Side-chain changes in an antibody Fv modelled against a Bradyrhizobium cold-shock protein

The binder, an antibody Fv, covers a strand face of the Bradyrhizobium cold-shock protein where exposed aromatic rings are bordered by lysines, and it extends onto a neighboring helix. All structures and binding outcomes described here come from computational prediction rather than measurement.

Target sequence: MATGIVKWFNATKGFGFIQPDDGGQDVFVHISAVERASLSGLAEGQKVSYEVQVDQKRGKSSAENLRV

Starting design: VH: EVQLVESGGGLVQPGGSLRLSCVASGFTFNDHAMNWVRQAPGKGLEWLSYITPLRGTTYYADSVKGRFTISRDNAKNSMYLQMNSLRAEDTAVYYCVRYYYEYDSSGPLDEIDSWGQGTLVTVSS VL: DIVMTQSPLSLPVTPGEPASISCRSSQSLLRSGYNLLDWYLQKPGQSPQLLIYLASNRASGVPDRFSGSGSGTDFTLKISRVEAEDVGVYYCMQWLSGKTFGQGTRLEIK

A model of the two together, with the target as the first chain:
């Protein structure tokens, strides 16, 4: 379980980015993950906990299992 | 292959109502926000509304707020636009749009927005 | 409300020559290092298609003769060498607050 700060999130575009607390690269978050966590959205500067899910075939990663 | 197919356009008198439908295929509909965008004949693009994937939270441009209602039925892979109190200036082609971006630190998104072919609504007496 | 202003509105171009389209917003579109602005092309008789996202990233399948630049309130789309298939109307769109398209720039071969 990683922690970070929401850089921005835009519900109309359906995605945003989280800045990891440990200083790594920004983590992509899709609106489907936000709604699966029963959240209506994310706010700039909001603290979140998340898991990084990796799609090894595409080399892509995203935040899942969000908690605020 | 992603497909979005609008239907329900036609001729309607001012003050009338019309319901547009958009049927989606080729992707997991429940994972995507959906949008309506219109284009009056010979004019530019105007975003109207969107609805979130699961909670169904809705947002509207001021030009249609209170008159138009977006909804979705995830079991039918469908999105709708109920248009009430129609005016001549609502005459346009109406597009169903899925905005989809996947971004990582290594490069650009692999996928592009999907737009339907549009359905024409004419509001005329 | 955020106002998006494009210039020029009409852009006749000789094939093989460069083209440049300007888009200005009434307020900054920059959030935490990201410019929340996209570019679209609507070719004659077609639905609009995404060209550039987040001000400077080419969408998949878009030729590298298209590039986007700018930050904050001023953005530019450039075509290094215009081809006949590039004819159409180009729109910028902000998505910081709702969505707003510019008026469009009609690119034509002269």
């Amino acid at each position: 379980m990683a922690t970070g700060i929401v850089k921005w999130f835009n519900a109309t575009k359906g995605f945003g980015f989280i800045q990891p607390d440990d200083g790594g690269q920004d983590v992509f978050v899709h609106i489907s993950a936000v709604e699966r966590a029963s959240l209506s959205g994310l706010a700039e500067g909001q603290k979140v906990s998340y898991e990084v899910q990796v799609d090894q075939k595409r080399g892509k990663s995203s935040a899942e299992n969000l908690r605020v | 292959e992603v497909q979005l197919v609008e239907s329900g356009g036609g001729l309607v008198q001012p003050g009338g109502s019309l319901r547009l439908s958009c049927v989606a295929s080729g992707f997991t509909f429940n994972d995507h926000a959906m949008n309506w965008v219109r284009q009056a004949p010979g004019k530019g693009l105007e975003w109207l509304s969107y609805i979130t994937p699961l909670r169904g939270t809705t947002y509207y441009a001021d030009s249609v707020k209170g008159r138009f209602t977006i909804s979705r039925d995830n079991a039918k892979n469908s999105m709708y636009l109920q248009m009430n109190s129609l005016r001549a200036e609502d005459t346009a082609v109406y597009y169903c749009v899925r905005y989809y971006y996947e971004y990582d630190s290594s490069g650009p998104l692999d996928e592009i927005d999907s737009w339907g072919q549009g359905t024409l609504v004419t509001v005329s007496s | 409300d955020i106002v998006m202003t494009q210039s020029p509105l009409s852009l006749p171009v000789t094939p093989g020559e460069p083209a440049s389209i300007s888009c200005r917003s009434s307020q900054s579109l920059l959030r935490s290092g990201y410019n929340l602005l996209d570019w679209y092309l609507q070719k004659p008789g077609q639905s609009p298609q995404l060209l550039i996202y987040l001000a400077s990233n080419r969408a998949s399948g878009v030729p590298d003769r298209f590039s986007g630049s700018g930050s904050g309130t001023d953005f530019t789309l450039k075509i290094s060498r215009v081809e006949a298939e590039d004819v159409g109307v180009y729109y910028c769109m902000q998505w910081l607050s709702g969505k707003t398209f510019g008026q469009g720039t009609r690119l034509e071969i002269k």

Numbering is sequential along each chain. Binder residues are labelled heavy-chain or light-chain, and the residues they contact belong to the target. Each step is compared with the reference, the best design so far.

Step 1 combines heavy-chain Tyr50His and Pro53Leu (CDR-H2) with light-chain Tyr34Trp and Asp38Glu (CDR-L1). Tyr50 lies against target Ala11 and Thr12, Pro53 against Ile31, and Asp38 pairs with Lys13. Tyr34 contacts Lys7, Trp8 and Phe17 and hydrogen-bonds to Asp26. Predicted binding is greatly reduced. No reliable pose emerges, so crowding by the larger side chains is only a possibility.

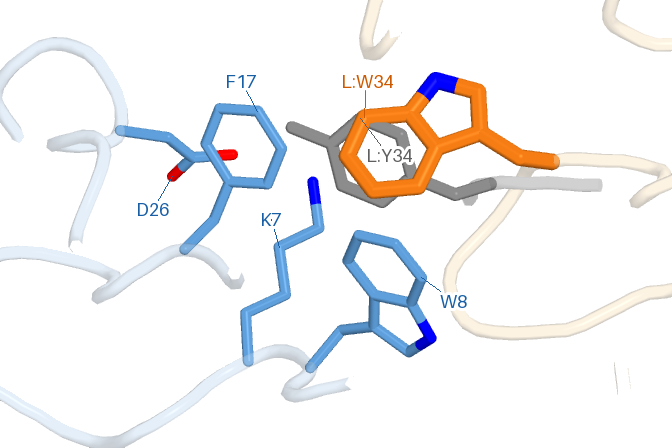
Light-chain Tyr34Trp near target Lys7, Trp8, Phe17 and Asp26, with the old side chain gray, the new one orange and target residues blue. Here and below, any dashes link polar atoms that lie close in one sampled model; the description keeps to bonds found in a majority of the models.

Step 2 makes heavy-chain Arg55Ser (CDR-H2) and light-chain Tyr34Leu, Trp95Arg and Leu96Asp, the last two in CDR-L3. Arg55 holds target Glu35, Tyr34 meets Trp8 and Phe17, Trp95 covers Trp8, Asn10, Lys13 and Phe15, and Leu96 grazes Asn10. The variant comes out far behind in the prediction. Its placement is uncertain, but removing rings from an aromatic surface may contribute.

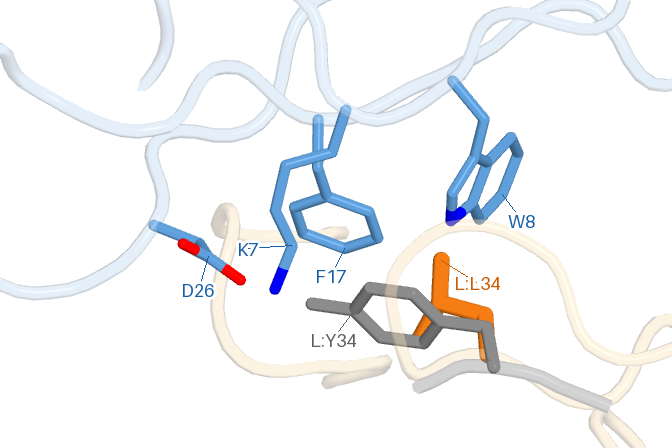
Light-chain Tyr34Leu, laid onto the earlier pose, near target Lys7, Trp8, Phe17 and Asp26.

Step 3 introduces heavy-chain Tyr103Lys (CDR-H3) and light-chain Ser32Gly (CDR-L1), Asp38Gly and Leu96Pro. Tyr103 rests on target Phe17 and Phe28, Ser32 hydrogen-bonds to Lys7 and Glu44, Asp38 pairs with Lys13, and Leu96 brushes Asn10. The calculation strongly disfavors the set and yields no dependable complex. Lysine may suit the phenylalanines poorly, and glycine and proline could disturb the loops.

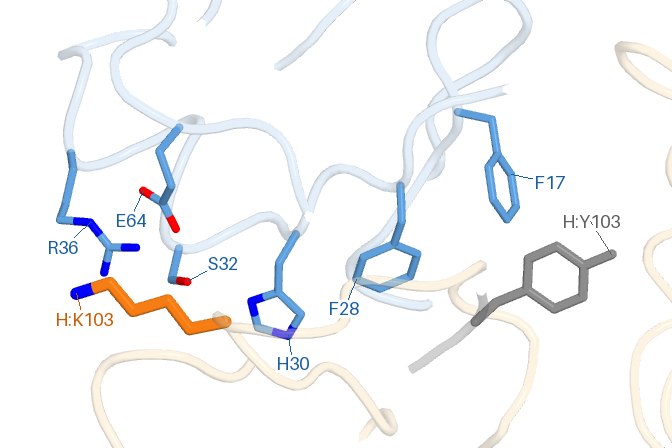
Heavy-chain Tyr103Lys, laid onto the earlier pose, with target residues including Phe17 and Phe28.

Step 4 tests heavy-chain Tyr100Thr and Glu102Leu (CDR-H3) with light-chain Tyr34Met and Trp95Val. Tyr100 has no stable contact, Glu102 forms a salt bridge with target Lys60, and Tyr34 and Trp95 flank Trp8. The combination is predicted to be highly damaging. The binding mode is unresolved, though the joint loss of rings and a charge pair is a plausible cause.

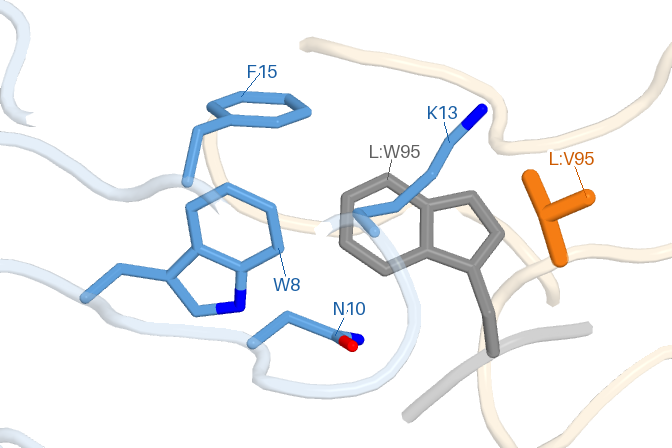
Light-chain Trp95Val near target Trp8, Asn10, Lys13 and Phe15.

Step 5 is a single change, heavy-chain Tyr101Arg, at a CDR-H3 ring that sits on target Phe15. It is predicted to impair binding. Although the model cannot place the variant reliably, a positive charge probably suits this spot near target Lys13 less well than a ring does.

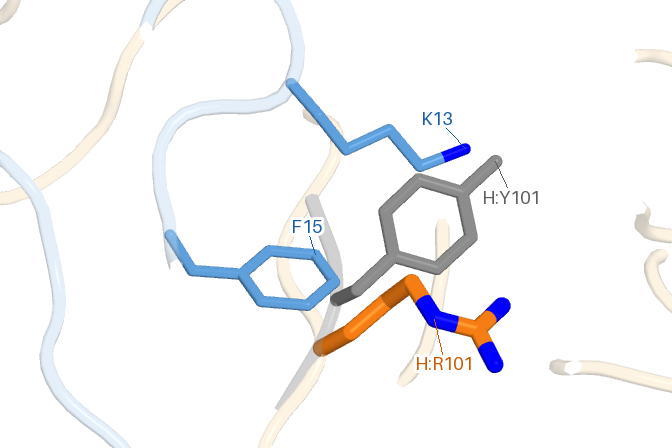
Heavy-chain Tyr101Arg near target Lys13 and Phe15.

Step 6 joins heavy-chain Tyr103Ser and Asp110Phe (CDR-H3) to light-chain Ser32Asp and Asp38Asn. Tyr103 covers target Phe17 and Phe28, Ser32 bonds to Lys7 and Glu44, and Asp110 and Asp38 pair with Lys60 and Lys13 respectively. Predicted binding is essentially unchanged, and the reference stays. Both salt bridges disappear, but Ser103 keeps Phe28 and makes a backbone bond with Ser61, Asp32 meets Lys7 and Trp8, and heavy-chain Glu102 gains Arg58. Gains may offset losses.

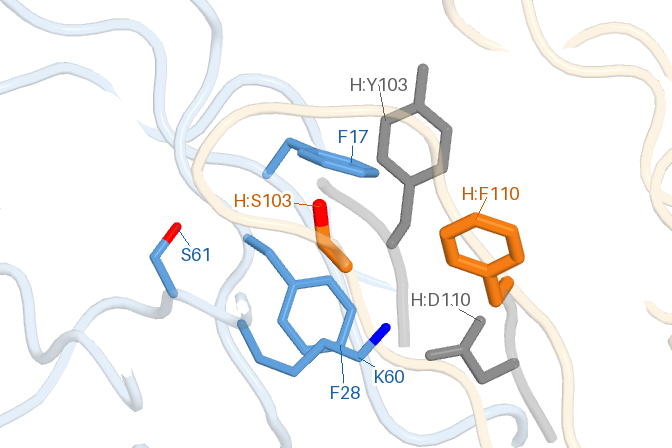
Heavy-chain Tyr103Ser and Asp110Phe near target Phe17, Phe28, Lys60 and Ser61.

Step 7 comprises heavy-chain Thr57Asn (CDR-H2), Tyr101Phe and Asp104Ser (CDR-H3), plus light-chain Leu96Asp. Thr57 has no steady partner, Tyr101 touches target Phe15, Asp104 skims Gly59 and Lys60, and Leu96 skims Asn10. Predicted binding is improved, and this becomes the reference. Phe101 reaches Phe28 as well as Phe15, and heavy-chain Glu102 pairs with Arg58, while the other new residues remain peripheral. Better ring packing may help, but no change is isolated.

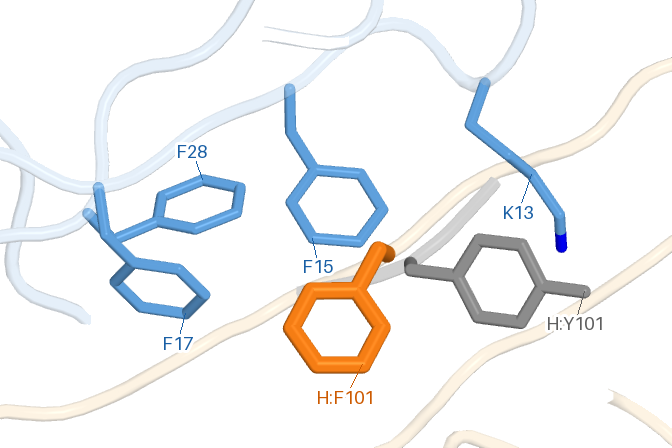
Heavy-chain Tyr101Phe near target Lys13, Phe15, Phe17 and Phe28.

Step 8 makes heavy-chain Leu54Val in CDR-H2, where leucine leans on target Glu35 and bonds to it through the backbone. The change is predicted to be tolerated, without displacing the reference. Valine keeps both interactions, as expected when a backbone bond does much of the work.

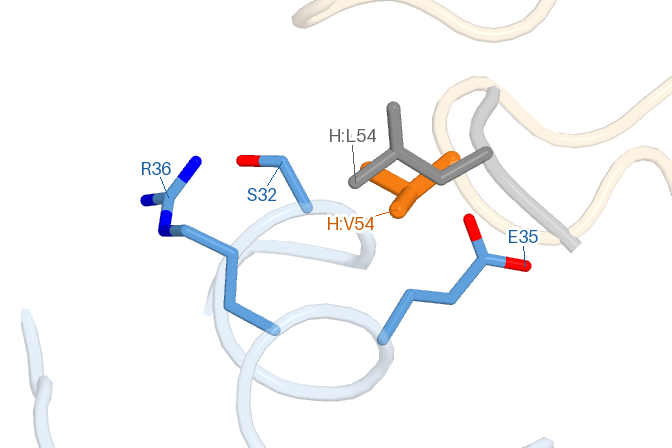
Heavy-chain Leu54Val near target Ser32, Glu35 and Arg36.

Step 9 brings together heavy-chain Thr52Ala (CDR-H2), Tyr103Phe and Ser104Arg with light-chain Tyr34Trp. Thr52 touches target Ile31 and hydrogen-bonds to Glu35, Tyr103 covers Phe17 and Phe28, Ser104 lies near Lys60, and Tyr34 bonds to Asp26. The set is strongly disfavored by the calculation. No trustworthy pose results, but lost hydroxyl groups and an arginine near target Arg58 and Lys60 are possible liabilities.

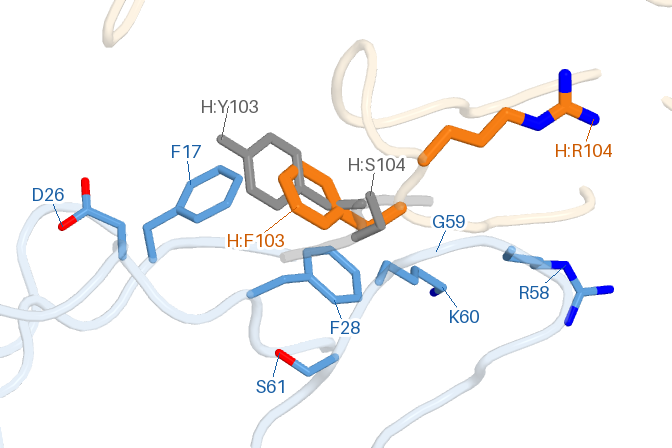
Heavy-chain Tyr103Phe and Ser104Arg with target residues including Phe17, Phe28, Arg58 and Lys60.

Step 10 is heavy-chain Ser106Lys, at a CDR-H3 serine that only brushes target Gln25. It comes out behind in the prediction. The lysine finds no stable partner, and heavy-chain Glu102 loses its salt bridge to Arg58, which suggests an indirect effect on the loop.

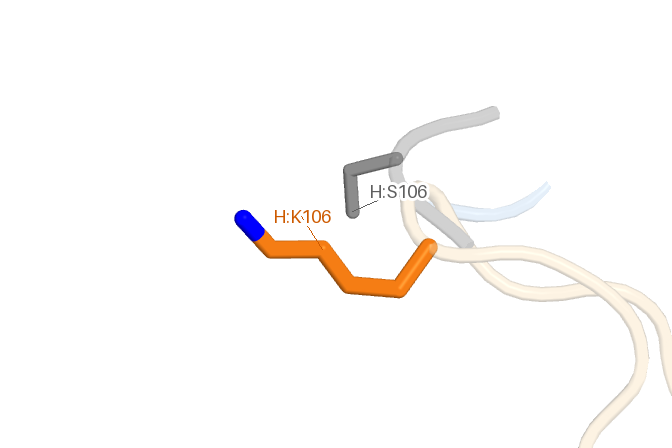
Heavy-chain Ser106Lys, with the old binder laid onto the new pose and no target residue close enough to draw.

Step 11 applies heavy-chain Thr52Phe and Leu109Tyr (CDR-H3) with light-chain Met93Trp and Lys99Asp (CDR-L3). Thr52 engages target Ile31 and Glu35, Leu109 contacts Lys60, Met93 grazes Lys13, and Lys99 hydrogen-bonds to Thr12. These changes are predicted to impair binding severely. The pose is uncertain, but the bulky rings may not fit, and the bonds to Glu35 and Thr12 may be lost.

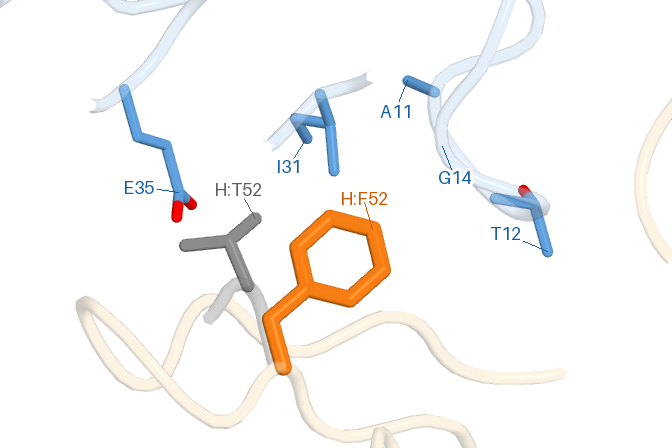
Heavy-chain Thr52Phe near target Ala11, Thr12, Gly14, Ile31 and Glu35.

Step 12 combines heavy-chain Ser105Ile and Ser106Gly (CDR-H3) with light-chain Ser32Asp. Both heavy-chain serines skim target Gln25, Ser105 also skims Ser61, and Ser32 contacts Lys7. The set is predicted to be advantageous and is carried forward. Ile105 lies against Gly59 and Lys60 and makes a backbone bond with Gly59, while heavy-chain Ser104 bonds to Lys60. Gly106 makes no steady contact. The closer loop fit may outweigh the approach of Asp32 to the like-charged target Glu44.

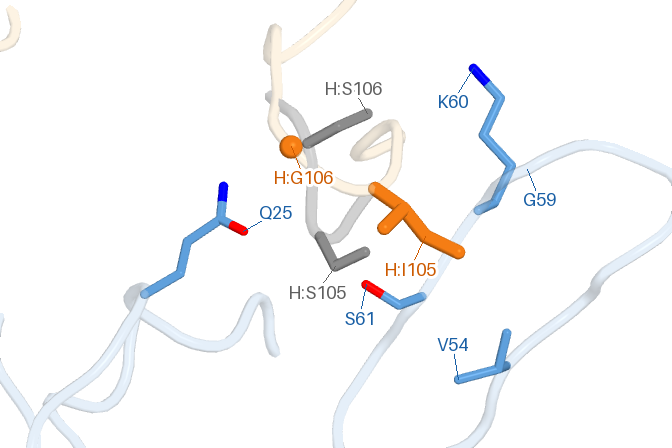
Heavy-chain Ser105Ile and Ser106Gly near target Gln25, Val54, Gly59, Lys60 and Ser61.

Step 13 makes heavy-chain Phe101Leu and, in CDR-L1, light-chain Tyr34Gln, Leu36Ile and Asp38Leu. Phe101 now contacts target Lys13, Phe15 and Phe28, Tyr34 meets Phe17, Leu36 meets Trp8, and Asp38 pairs with Lys13. Predicted binding is reduced. Leu101 retains only Phe15, Ile36 just grazes Lys13, and Gln34 and Leu38 disengage. Thinner coverage of the aromatic face is the likely cost.

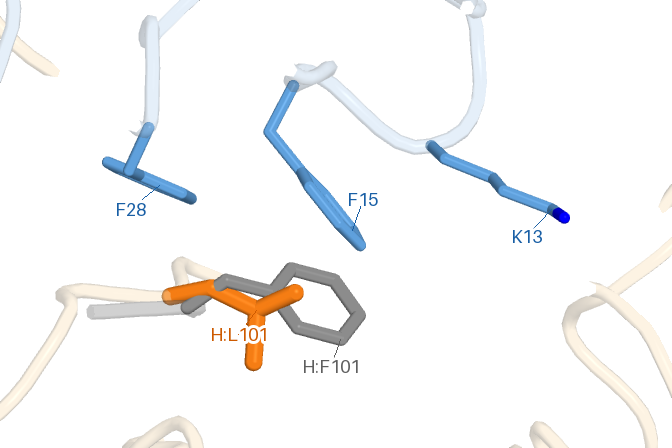
Heavy-chain Phe101Leu near target Lys13, Phe15 and Phe28.

Step 14 tests light-chain Leu36Phe alone, replacing a side chain that rests on target Trp8. It comes out far ahead in the prediction and becomes the reference. Phe36 settles against Lys13, light-chain Asp32 reaches Trp8, and light-chain Asp96 gains a backbone bond to Lys13, although some other contacts lapse, including that of heavy-chain Phe101 with Phe28. The broad ring probably fits the lysine's hydrocarbon stem better and reseats the neighboring loops.

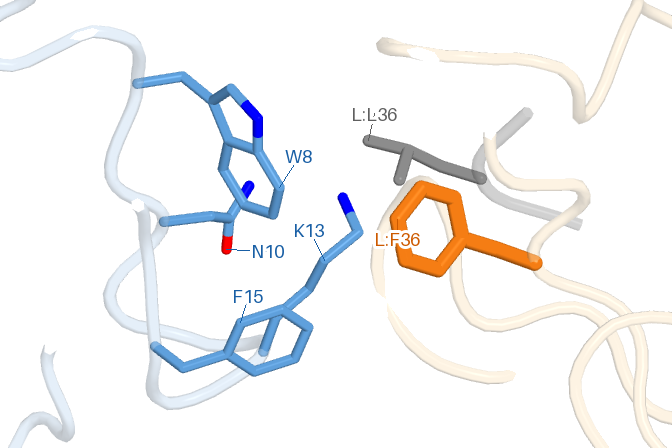
Light-chain Leu36Phe near target Trp8, Asn10, Lys13 and Phe15.

Step 15 introduces heavy-chain His32Asn (CDR-H1) and Leu109Ile with light-chain Arg31Leu (CDR-L1) and Gly98Leu (CDR-L3). His32 and Gly98 lack stable contacts, Leu109 now touches target Phe15 and Phe28, and Arg31 sits near the like-charged Lys13. The calculation favors the set, which becomes the reference. Leu31 meets Trp8, Leu98 meets Thr12, Ile109 covers Phe15 and Phe17, and light-chain Asp32 pairs with Lys7, while Asn32 stays free. Relieved repulsion and added nonpolar contact may both contribute.

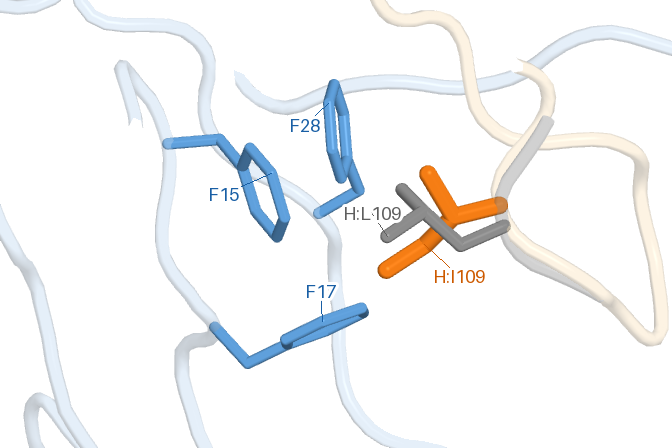
Heavy-chain Leu109Ile near target Phe15, Phe17 and Phe28.

Step 16 consists of heavy-chain Leu54Arg, Ile109Phe and Asp110Gly. Leu54 contacts target Glu35 and Arg36, Ile109 spans Phe15 and Phe17, and Asp110 pairs with Lys60. The combination is predicted to be damaging. Arg54 keeps its contacts but puts positive charge beside Arg36, Phe109 loses Phe17, and Gly110 gives up the salt bridge. Any of these could contribute.

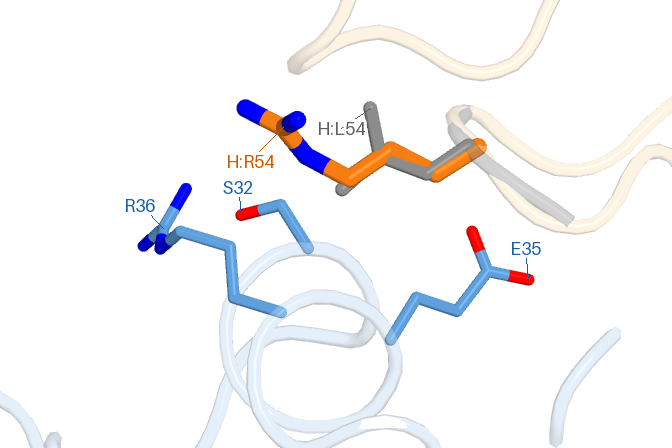
Heavy-chain Leu54Arg near target Ser32, Glu35 and Arg36.

Step 17 makes heavy-chain Asp31Asn (CDR-H1), Arg55Asn and Tyr103Leu with light-chain Asp96Tyr. Asp31 and Asp96 form salt bridges with target Arg36 and Lys13 respectively, Arg55 lies along Glu35, Leu39 and Ser40, and Tyr103 covers Phe17 and Phe28. The variant falls behind in the prediction. Both salt bridges give way to hydrogen bonding alone, and Asn55 packs less widely. Leu103 keeps the phenylalanines, but backbone bonds from its loop to Ser61 and Gly59 vanish. Weaker charge pairing and a looser loop are plausible reasons.

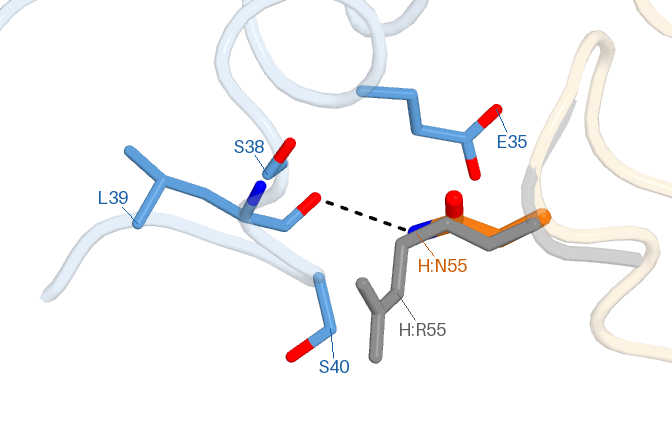
Heavy-chain Arg55Asn near target Glu35, Ser38, Leu39 and Ser40.

Step 18 is light-chain Trp95Met, at a ring now lying on target Lys13 and Phe15. Predicted binding is about unchanged, so the reference stands. Methionine only grazes Lys13, while heavy-chain Glu102 gains a salt bridge to Lys60. That gain may compensate, as may light-chain Phe36, which covers the same patch in the reference.

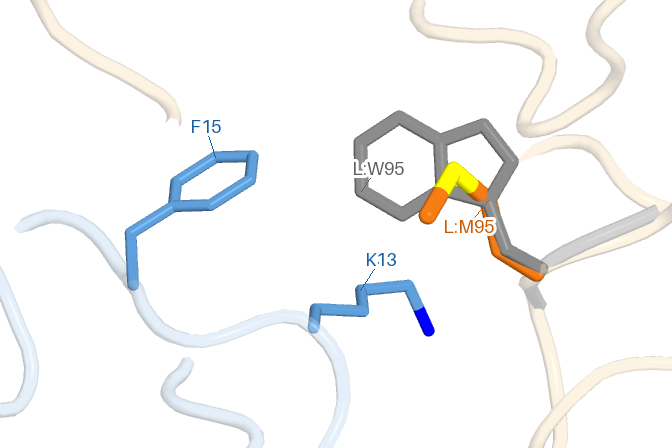
Light-chain Trp95Met near target Lys13 and Phe15.

The best design is that of step 15, which accumulates the changes of steps 7, 12, 14 and 15. It is predicted to bind far better than the start, with a confidently modelled interface.

Final design: VH: EVQLVESGGGLVQPGGSLRLSCVASGFTFNDNAMNWVRQAPGKGLEWLSYITPLRGNTYYADSVKGRFTISRDNAKNSMYLQMNSLRAEDTAVYYCVRYYFEYSIGGPIDEIDSWGQGTLVTVSS VL: DIVMTQSPLSLPVTPGEPASISCRSSQSLLLDGYNFLDWYLQKPGQSPQLLIYLASNRASGVPDRFSGSGSGTDFTLKISRVEAEDVGVYYCMQWDSLKTFGQGTRLEIK

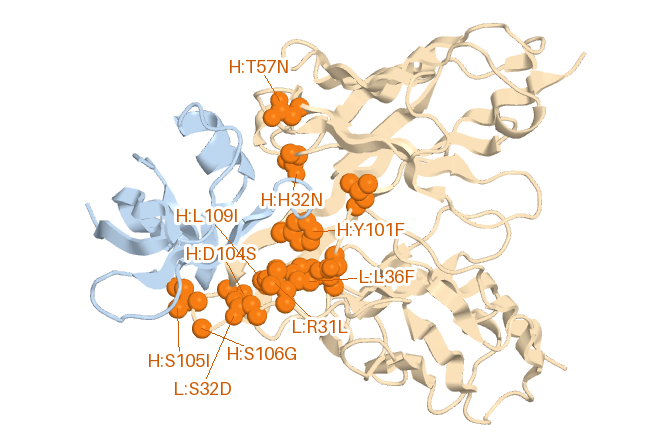
The whole final complex, with the target pale blue, the binder pale orange and side chains that differ from the start as orange spheres.

The predictions favor nonpolar coverage of target Trp8, Phe15, Phe17 and Phe28, together with the stem of Lys13. The clearest single-change evidence supports phenylalanine at light-chain 36 and a ring rather than arginine at heavy-chain 101. Heavy-chain Tyr103 and Ile109 and light-chain Leu31 and Tyr34 extend this cover, while light-chain 95 tolerates methionine in the final design.

Around that patch, the favored design sets acids against the target's basic residues: heavy-chain Asp31 with Arg36, Glu102 with Arg58 and Asp110 with Lys60, and light-chain Asp32 with Lys7 and Asp96 with Lys13. Heavy-chain Thr52 and the backbone at 54 and 55 hold target Glu35, with leucine or valine serving at 54. Heavy-chain Tyr103 and Ile105 secure target Ser61 and Gly59 through backbone bonds. The calculations argue against added positive charge in CDR-H3 and, less certainly because the changes come in groups, against arginine beside target Arg36, replacing light-chain Tyr34, or removing several rings at once.